User: The target is the HicB-like antitoxin of toxin-antitoxin system domain-containing protein from Cyanobacteriota.

Target sequence: MKLHYTIVMQWSNEDRCYLVHLPDFPTQQFHTHGDTYEEALNNAQEVLELLLQEYQEEGKPLPQPKPLEHPLKLA

Starting nanobody, numbered sequentially: EVQLVESGGGVVQPGRSLRLSCAASGFSLRTYYMHWVRQAPGKGLEWIGNILGSRSIYYNPSLKSLVTISRDDSTNTLYLQMNSLRAEDTAIYYCARDTGLFVLTFGPEGLDYWGKGTLVTVSS

A model of the two together, with the target as the first chain:
Amino acid sequence: MKLHYTIVMQWSNEDRCYLVHLPDFPTQQFHTHGDTYEEALNNAQEVLELLLQEYQEEGKPLPQPKPLEHPLKLA
Amino acid sequence: EVQLVESGGGVVQPGRSLRLSCAASGFSLRTYYMHWVRQAPGKGLEWIGNILGSRSIYYNPSLKSLVTISRDDSTNTLYLQMNSLRAEDTAIYYCARDTGLFVLTFGPEGLDYWGKGTLVTVSS
Repeated sequence: MKLHYTIVMQWSNEDRCYLVHLPDFPTQQFHTHGDTYEEALNNAQEVLELLLQEYQEEGKPLPQPKPLEHPLKLA
Repeated sequence: EVQLVESGGGVVQPGRSLRLSCAASGFSLRTYYMHWVRQAPGKGLEWIGNILGSRSIYYNPSLKSLVTISRDDSTNTLYLQMNSLRAEDTAIYYCARDTGLFVLTFGPEGLDYWGKGTLVTVSS
């Protein structure tokens, strides 16, 4: 599986965990979660696999990942 | 149109097992956290657990030894297996879809689509 999709892990004070946002798959704001960075990343990889399977089985074209277009400017 | 229909409820003797089904239409279960929630007579809603994939199955710790959540993606159906049923397990059992806004909000506020529920009565 290609891992070029963006994964965003954001701490939630309410849920006391990292929520996972996948900007390339905007069907849900958060697709999964984890109590640690490692768990959240592992779960993010699982949901990406499930999304790719769904798109393939439904014959839908995969979203094109949006690469970083500009380098980050540090100071 | 998103629709969830629970089935498999009924009257059952204590100590028996029961499997509830939740048939989903209008969306694919595979990519959403799906939840089971129950409400006993005169009580509030009690979260039972949820499932997204084989590595993302979570249970209410007080119920973990009594229940198993599974799904069949080929039939788009969610299941709740309950074992060693007791009178206190008498409740209306609902399946519900996670909003994707509050994935760990284990109360009913994080769930946007609900079935009508199926009644389980555990009675001798």

Advisor: All structures and binding changes here are computed rather than measured, with outcomes reflecting how a structure prediction model scores each variant's interface.

User: What do p.Arg55Ser, p.Thr99Glu and p.Gly100Glu do to the binder?

Advisor: Predicted affinity increases, and this variant becomes the reference. In CDR2, Ser55 gives up arginine's salt bridge to target Glu49 but adds hydrogen bonds to target Asn43 and Glu46. In CDR3, position 99 makes no steady contact either way, while Glu100 loses glycine's backbone bond to target Phe30.

The pose also shifts: binder Tyr33 and Ser56 gain hydrogen bonds to target His31 and Thr32, respectively, and binder Thr31 loses several contacts. The new fit may explain the gain, but no single mutation can be credited.

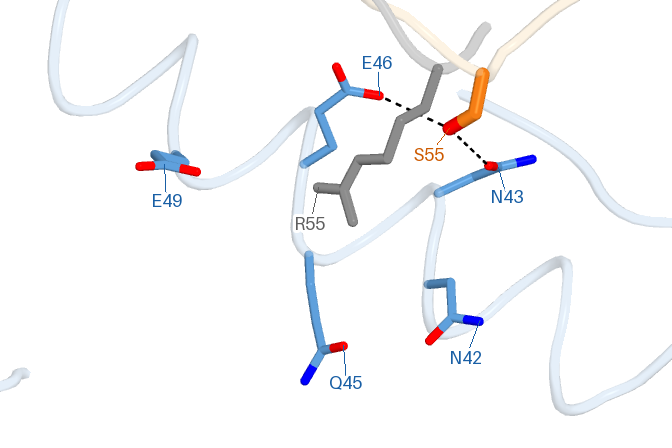
Binder p.Arg55Ser is shown with the old side chain gray, the new one orange, and target residues including Asn43, Glu46 and Glu49 blue. Only one of the repeated predictions is pictured each time, with dashes for its possible hydrogen bonds; the discussion ignores those that don't recur across predictions.

User: What about p.Ile57Pro with p.Tyr58Arg?

Advisor: The variant is far inferior by the score. In the reference's CDR2, Ile57 only grazes target His33, whereas Tyr58 lies against it and hydrogen-bonds to the backbone of target Asp15. The variant cannot be placed reliably, so its contacts are unknown. Losing the ring or constraining the backbone with proline could each be responsible.

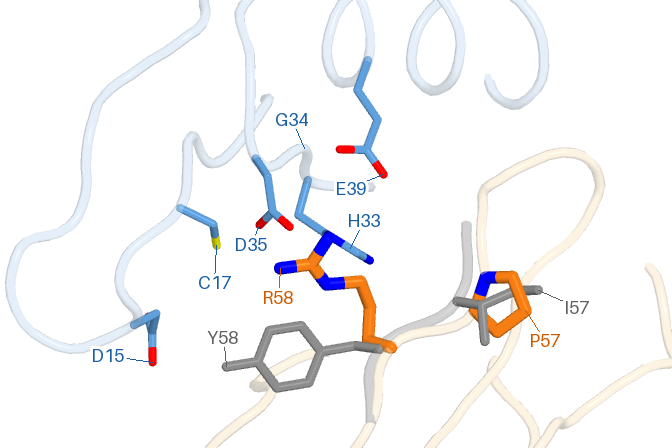
Binder p.Ile57Pro and p.Tyr58Arg are overlaid on the reference pose near target Asp15, Cys17 and His33.

User: And p.Tyr33Ser with p.Phe102Arg?

Advisor: Predicted affinity decreases sharply, and no dependable pose emerges. In the reference, Tyr33 of CDR1 and Phe102 of CDR3 both hydrogen-bond to target His31, and Phe102 rests on Leu50, Leu51 and Glu54 of the target helix. Serine probably lacks tyrosine's reach, and charged arginine may suit those leucines poorly.

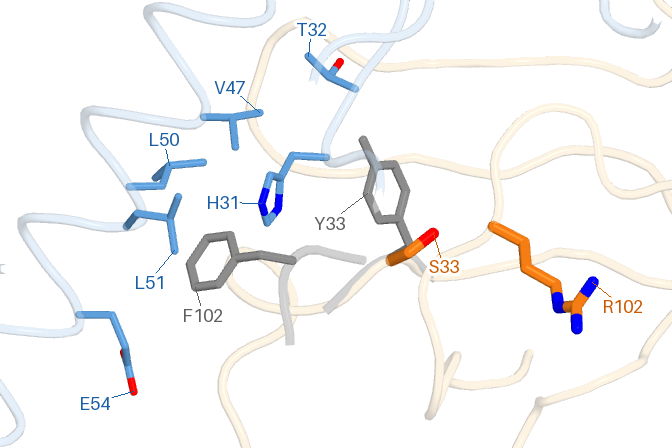
Binder p.Tyr33Ser and p.Phe102Arg are overlaid on the reference pose beside target His31, Leu50, Leu51 and Glu54.

User: How does p.Ser55Asn fare alone?

Advisor: It is inferior by the score, so Ser55 stays. Asparagine keeps the backbone hydrogen bond to target Glu46 but loses serine's side-chain bonds to target Asn43 and Glu46. Polarity alone seems insufficient here: the short hydroxyl apparently has the geometry to reach both partners.

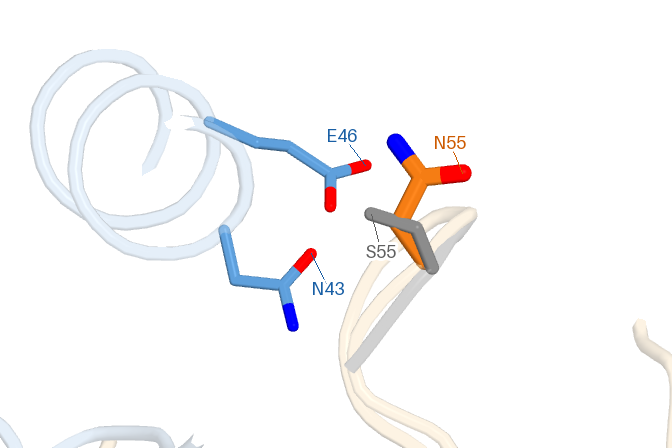
Binder p.Ser55Asn appears with target Asn43 and Glu46.

User: What happens with p.Leu101Pro?

Advisor: Predicted affinity increases, and Pro101 joins the reference. Neither residue at this CDR3 position touches the target steadily, so contacts do not explain the gain. Proline restricts backbone rotation and may help hold the loop in its binding shape.

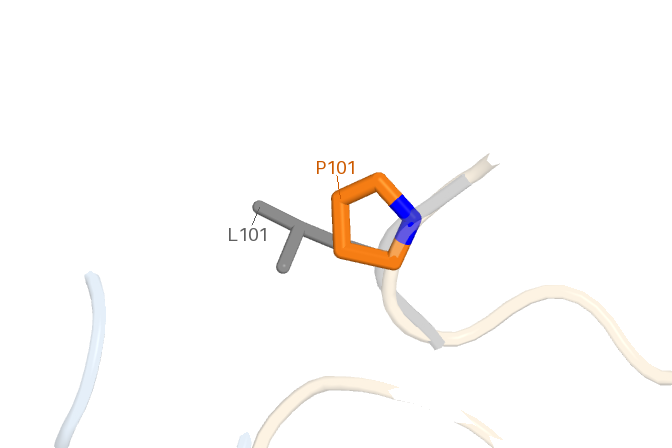
Binder p.Leu101Pro is shown with no target residue close enough to draw.

User: How about p.Thr31Tyr, p.Val103Met and p.Phe106Met?

Advisor: The score is essentially unchanged, and the reference stands. In CDR1, Thr31 contacts target Glu54, while Tyr31 also covers target Leu50, Gln53 and Glu57, hydrogen-bonding to the last. In CDR3, Met103 loses valine's packing on target Gln29, and Met106 keeps target Asp15 but trades Leu19 for His33. Binder Phe102 and Leu104 lose their backbone bonds to target His31 and Phe30. Gains along the helix may therefore be offset by losses in CDR3.

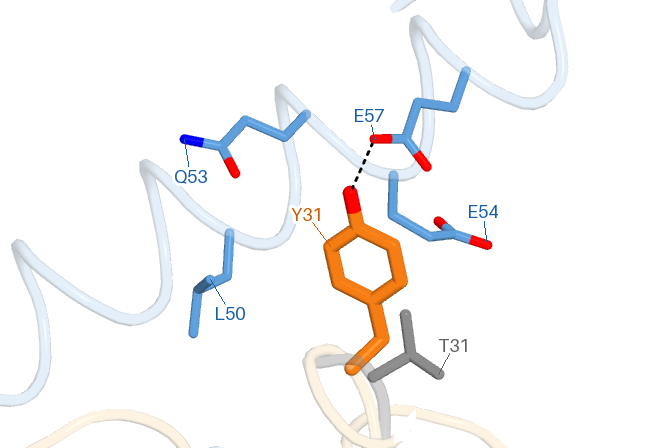
Binder p.Thr31Tyr appears with target Leu50, Gln53, Glu54 and Glu57.

User: What comes of p.Leu29Phe with p.Asp98Gly?

Advisor: This variant is superior by the score, and both mutations enter the reference. Neither position 29 in CDR1 nor 98 in CDR3 has a steady target contact before or after. An indirect effect on loop shape is plausible, but the two contributions cannot be separated.

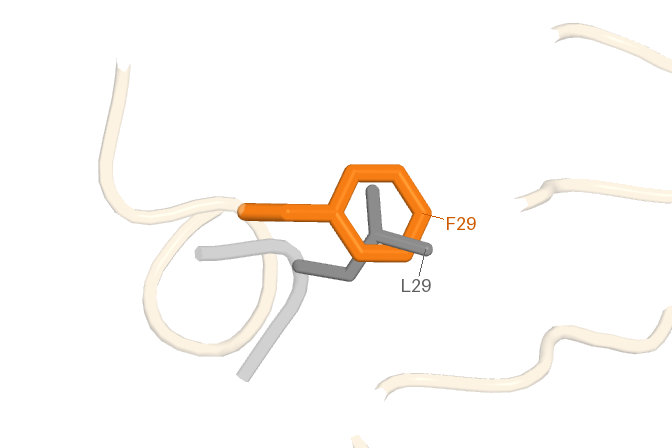
Binder p.Leu29Phe is shown with no target residue within drawing range.

User: And p.Pro108Thr with p.Glu109Asp?

Advisor: Predicted affinity holds about level, so neither is kept. Both CDR3 positions lack lasting target contacts with either the old or the new residues, which is consistent with their tolerance.

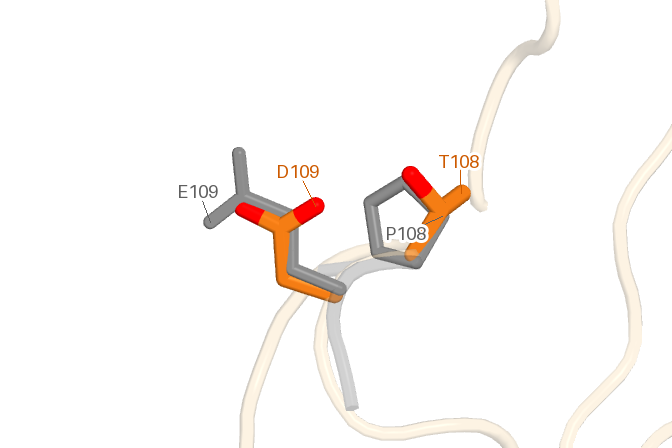
Binder p.Pro108Thr and p.Glu109Asp are shown without nearby target residues.

User: What do p.Tyr33Asn, p.Ser54Asn and p.Tyr58Gln do?

Advisor: They cause a large decrease in predicted affinity and leave the binder's placement uncertain. In the reference, binder Tyr33 and Tyr58 lie against target His31 and His33, and binder Ser54 hydrogen-bonds to target Glu46. Amides can form hydrogen bonds but lack a ring's broad packing surface, which may account for part of the loss.

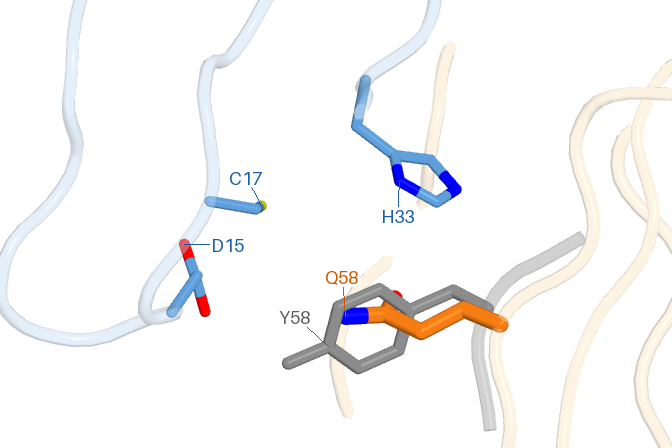
Binder p.Tyr58Gln appears with target Asp15, Cys17 and His33.

User: What about p.Tyr58Asn with p.Leu104Pro?

Advisor: By the score, that pair is far inferior. Asn58 contacts and hydrogen-bonds to target His33 but loses tyrosine's bond to target Asp15. In CDR3, Leu104 bonds backbone to backbone with target Phe30 and lies along the target strand from His31 to His33. Pro104 retains only the His31 contact, and binder Tyr33 stops packing there. Proline has no backbone NH and restricts the chain, which could disrupt the pairing, though Asn58 may share the blame.

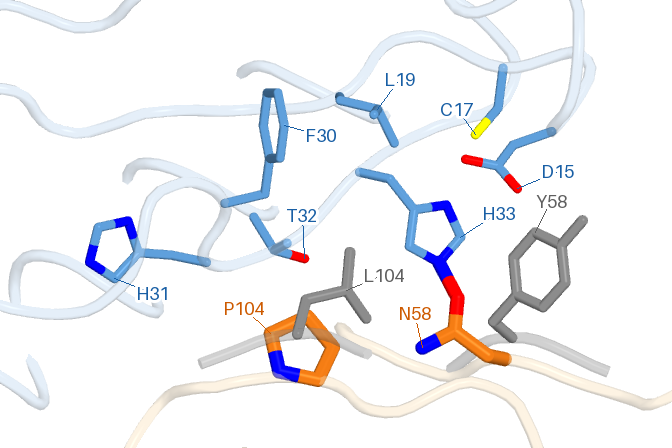
Binder p.Tyr58Asn and p.Leu104Pro appear with target Asp15 and Phe30 through His33.

User: And p.Leu104Asn by itself?

Advisor: Predicted affinity decreases steeply. Asn104 keeps the backbone bond to target Phe30 and packs against Phe30 and His31, but loses leucine's contacts with target Thr32 and His33. New contacts from binder Val103 to target Thr27 and binder Phe106 to target His33 do not make up for it. The site seems to need a nonpolar side chain, perhaps because burying an amide is costly.

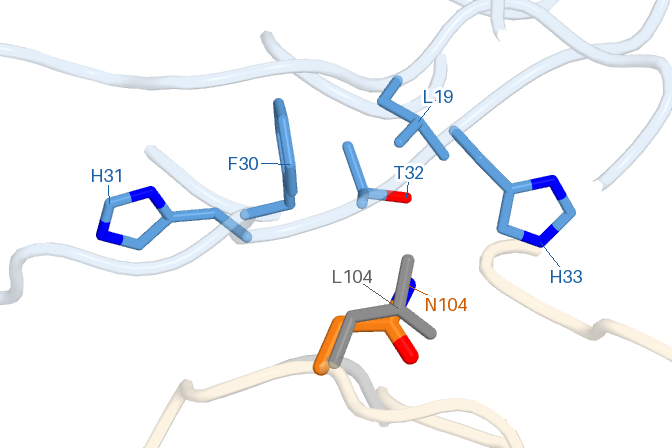
Binder p.Leu104Asn is drawn beside target Leu19 and Phe30 through His33.

User: How do p.Arg30Tyr and p.Tyr33Thr fare?

Advisor: This CDR1 variant is inferior by the score. Arg30 forms salt bridges with target Glu54 and Glu57, which Tyr30 replaces with hydrogen bonds and wider packing on the helix. Thr33 loses tyrosine's hold on target His31, and binder Ser55 loses its backbone bond to target Glu46. The missing charge, the missing ring or both may outweigh the added packing.

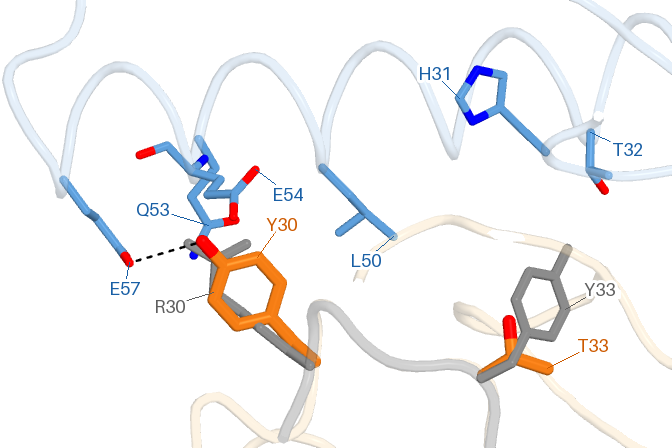
Binder p.Arg30Tyr and p.Tyr33Thr appear with target His31, Leu50, Glu54 and Glu57.

User: What follows from p.Ser56Gln with p.Leu104Phe?

Advisor: A large decrease in predicted affinity follows. Gln56 keeps serine's hydrogen bond to target Thr32, adds one to Glu46, and touches Asn43 and Val47, while Phe104 keeps leucine's contacts. However, binder Ser54, Ser55 and Tyr58 lose hydrogen bonds to target Glu46, Asn43 and Asp15, respectively. Extra bulk at either position may push CDR2 out of alignment.

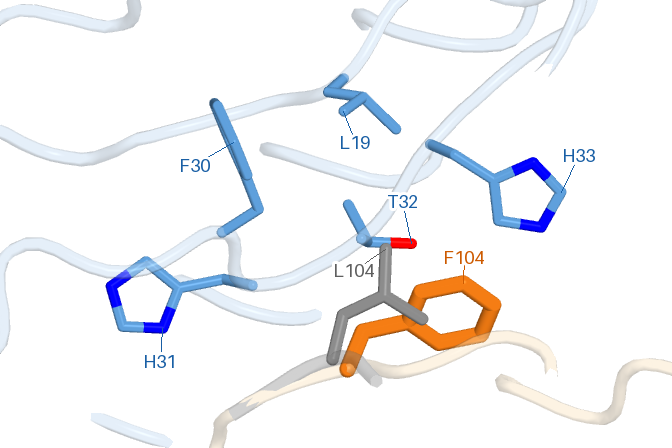
Binder p.Leu104Phe is drawn with target Leu19 and Phe30 through His33.

User: What about p.Ser28Thr with p.Glu100Asp?

Advisor: The variant scores about the same as the reference and is not adopted. Both are conservative changes at the edge of the interface: before and after, binder position 28 only brushes target Glu54, as position 100 does target Gln29.

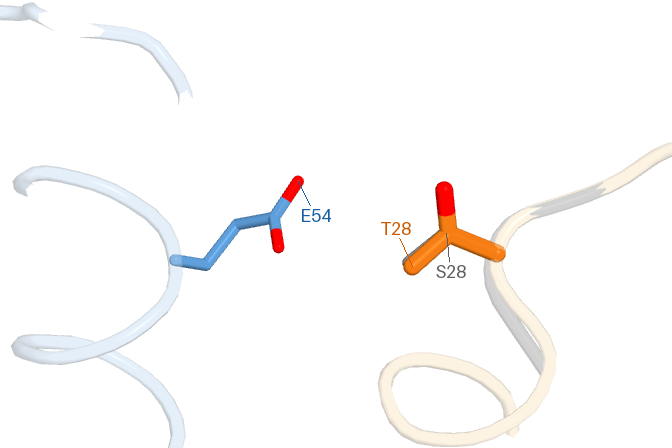
Binder p.Ser28Thr appears beside target Glu54.

User: How does p.Leu104Val compare?

Advisor: Predicted affinity is about unchanged, and Leu104 stays. Valine preserves the backbone bond to target Phe30 and packs from Phe30 to Thr32, while binder Phe106 picks up target His33. Asn104 also gives up His33, so that loss alone is unlikely to explain its result. Valine's nonpolar character and retained contact with target Thr32 are likelier distinctions.

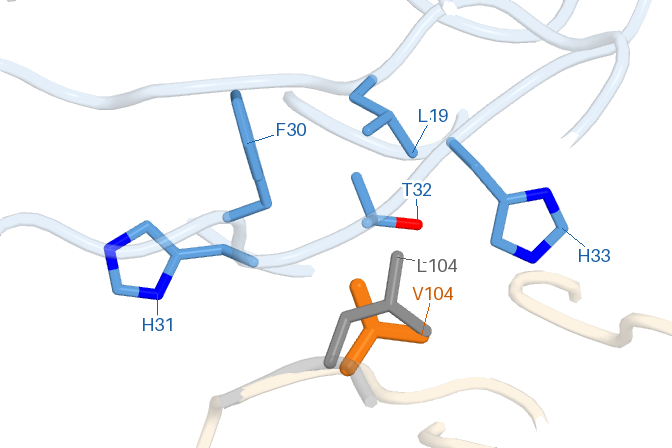
Binder p.Leu104Val is shown with target Leu19 and Phe30 through His33.

User: And p.Asp112Ala?

Advisor: It makes no appreciable difference to the score and is not carried forward. Neither aspartate nor alanine at this CDR3 position contacts the target steadily, so the charge appears dispensable.

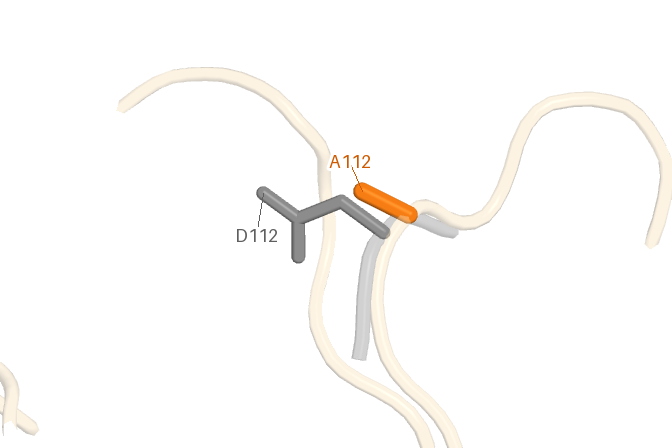
Binder p.Asp112Ala is shown with no target residue near enough to draw.

User: What does p.Pro108Thr do alone?

Advisor: Predicted affinity stays much the same, and the reference keeps proline. Neither residue engages the target steadily. Unlike at binder position 101, proline brings no evident advantage here.

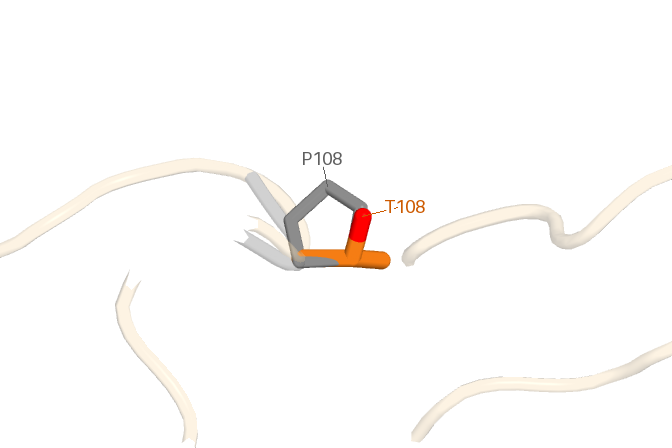
Binder p.Pro108Thr appears without any neighboring target residue.

User: What about p.Leu52Thr with p.Ser55Tyr?

Advisor: This CDR2 variant is markedly inferior by the score. Leu52 lightly touches target His31, Glu46, Val47 and Leu50, whereas Thr52 only grazes Thr32. Tyr55 loses all of serine's bonds to target Asn43 and Glu46. Binder Ser54 also loses its bonds to Glu46, and binder framework residue Lys64 its salt bridge to target Asp35, although binder Tyr58 gains packing on target Asp15 and Cys17. Tyrosine may be too large for position 55, but its effect is not isolated.

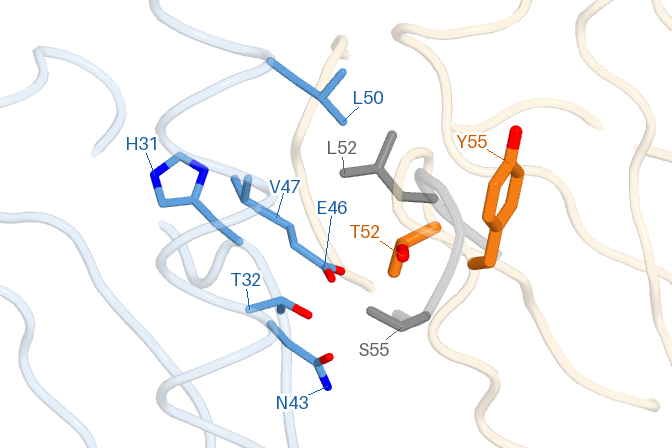
Binder p.Leu52Thr and p.Ser55Tyr appear with target His31, Thr32, Asn43 and Glu46.

User: Which design is best overall?

Advisor: It is the reference carrying p.Leu29Phe, p.Arg55Ser, p.Asp98Gly, p.Thr99Glu, p.Gly100Glu and p.Leu101Pro. It is far superior to the start by the score, and its interface is predicted with confidence.

Final sequence: EVQLVESGGGVVQPGRSLRLSCAASGFSFRTYYMHWVRQAPGKGLEWIGNILGSSSIYYNPSLKSLVTISRDDSTNTLYLQMNSLRAEDTAIYYCARGEEPFVLTFGPEGLDYWGKGTLVTVSS

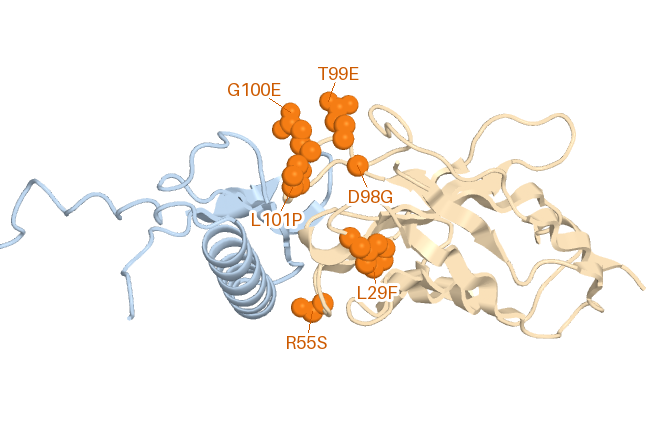
The whole complex shows the target in pale blue and the binder in pale orange, with side chains that differ from the start as orange spheres.

User: What does this target want from a binder?

Advisor: The predictions favor gripping both its strand and its helix. On the strand side, they favor binder tyrosines at 33 and 58 against target His31 and His33, although these are only changed alongside other positions. Binder position 104 does best with an aliphatic residue, leucine or valine, whose backbone pairs with target Phe30.

On the helix side, they favor small hydroxyl side chains in CDR2, most clearly Ser55 facing target Asn43 and Glu46. The best design also sets Phe102 on target Leu50 and Leu51, and Arg30 against target Glu54 and Glu57. Away from direct contact, binder Pro101 and the pairing of Phe29 with Gly98 raise predicted affinity.

The predictions argue against asparagine at binder position 55 or 104, and against combinations that remove Tyr33 or Tyr58, enlarge the CDR2 serines or put proline at 104. Added contacts bring no predicted benefit in the later variants that sacrifice the reference's hydrogen bonds.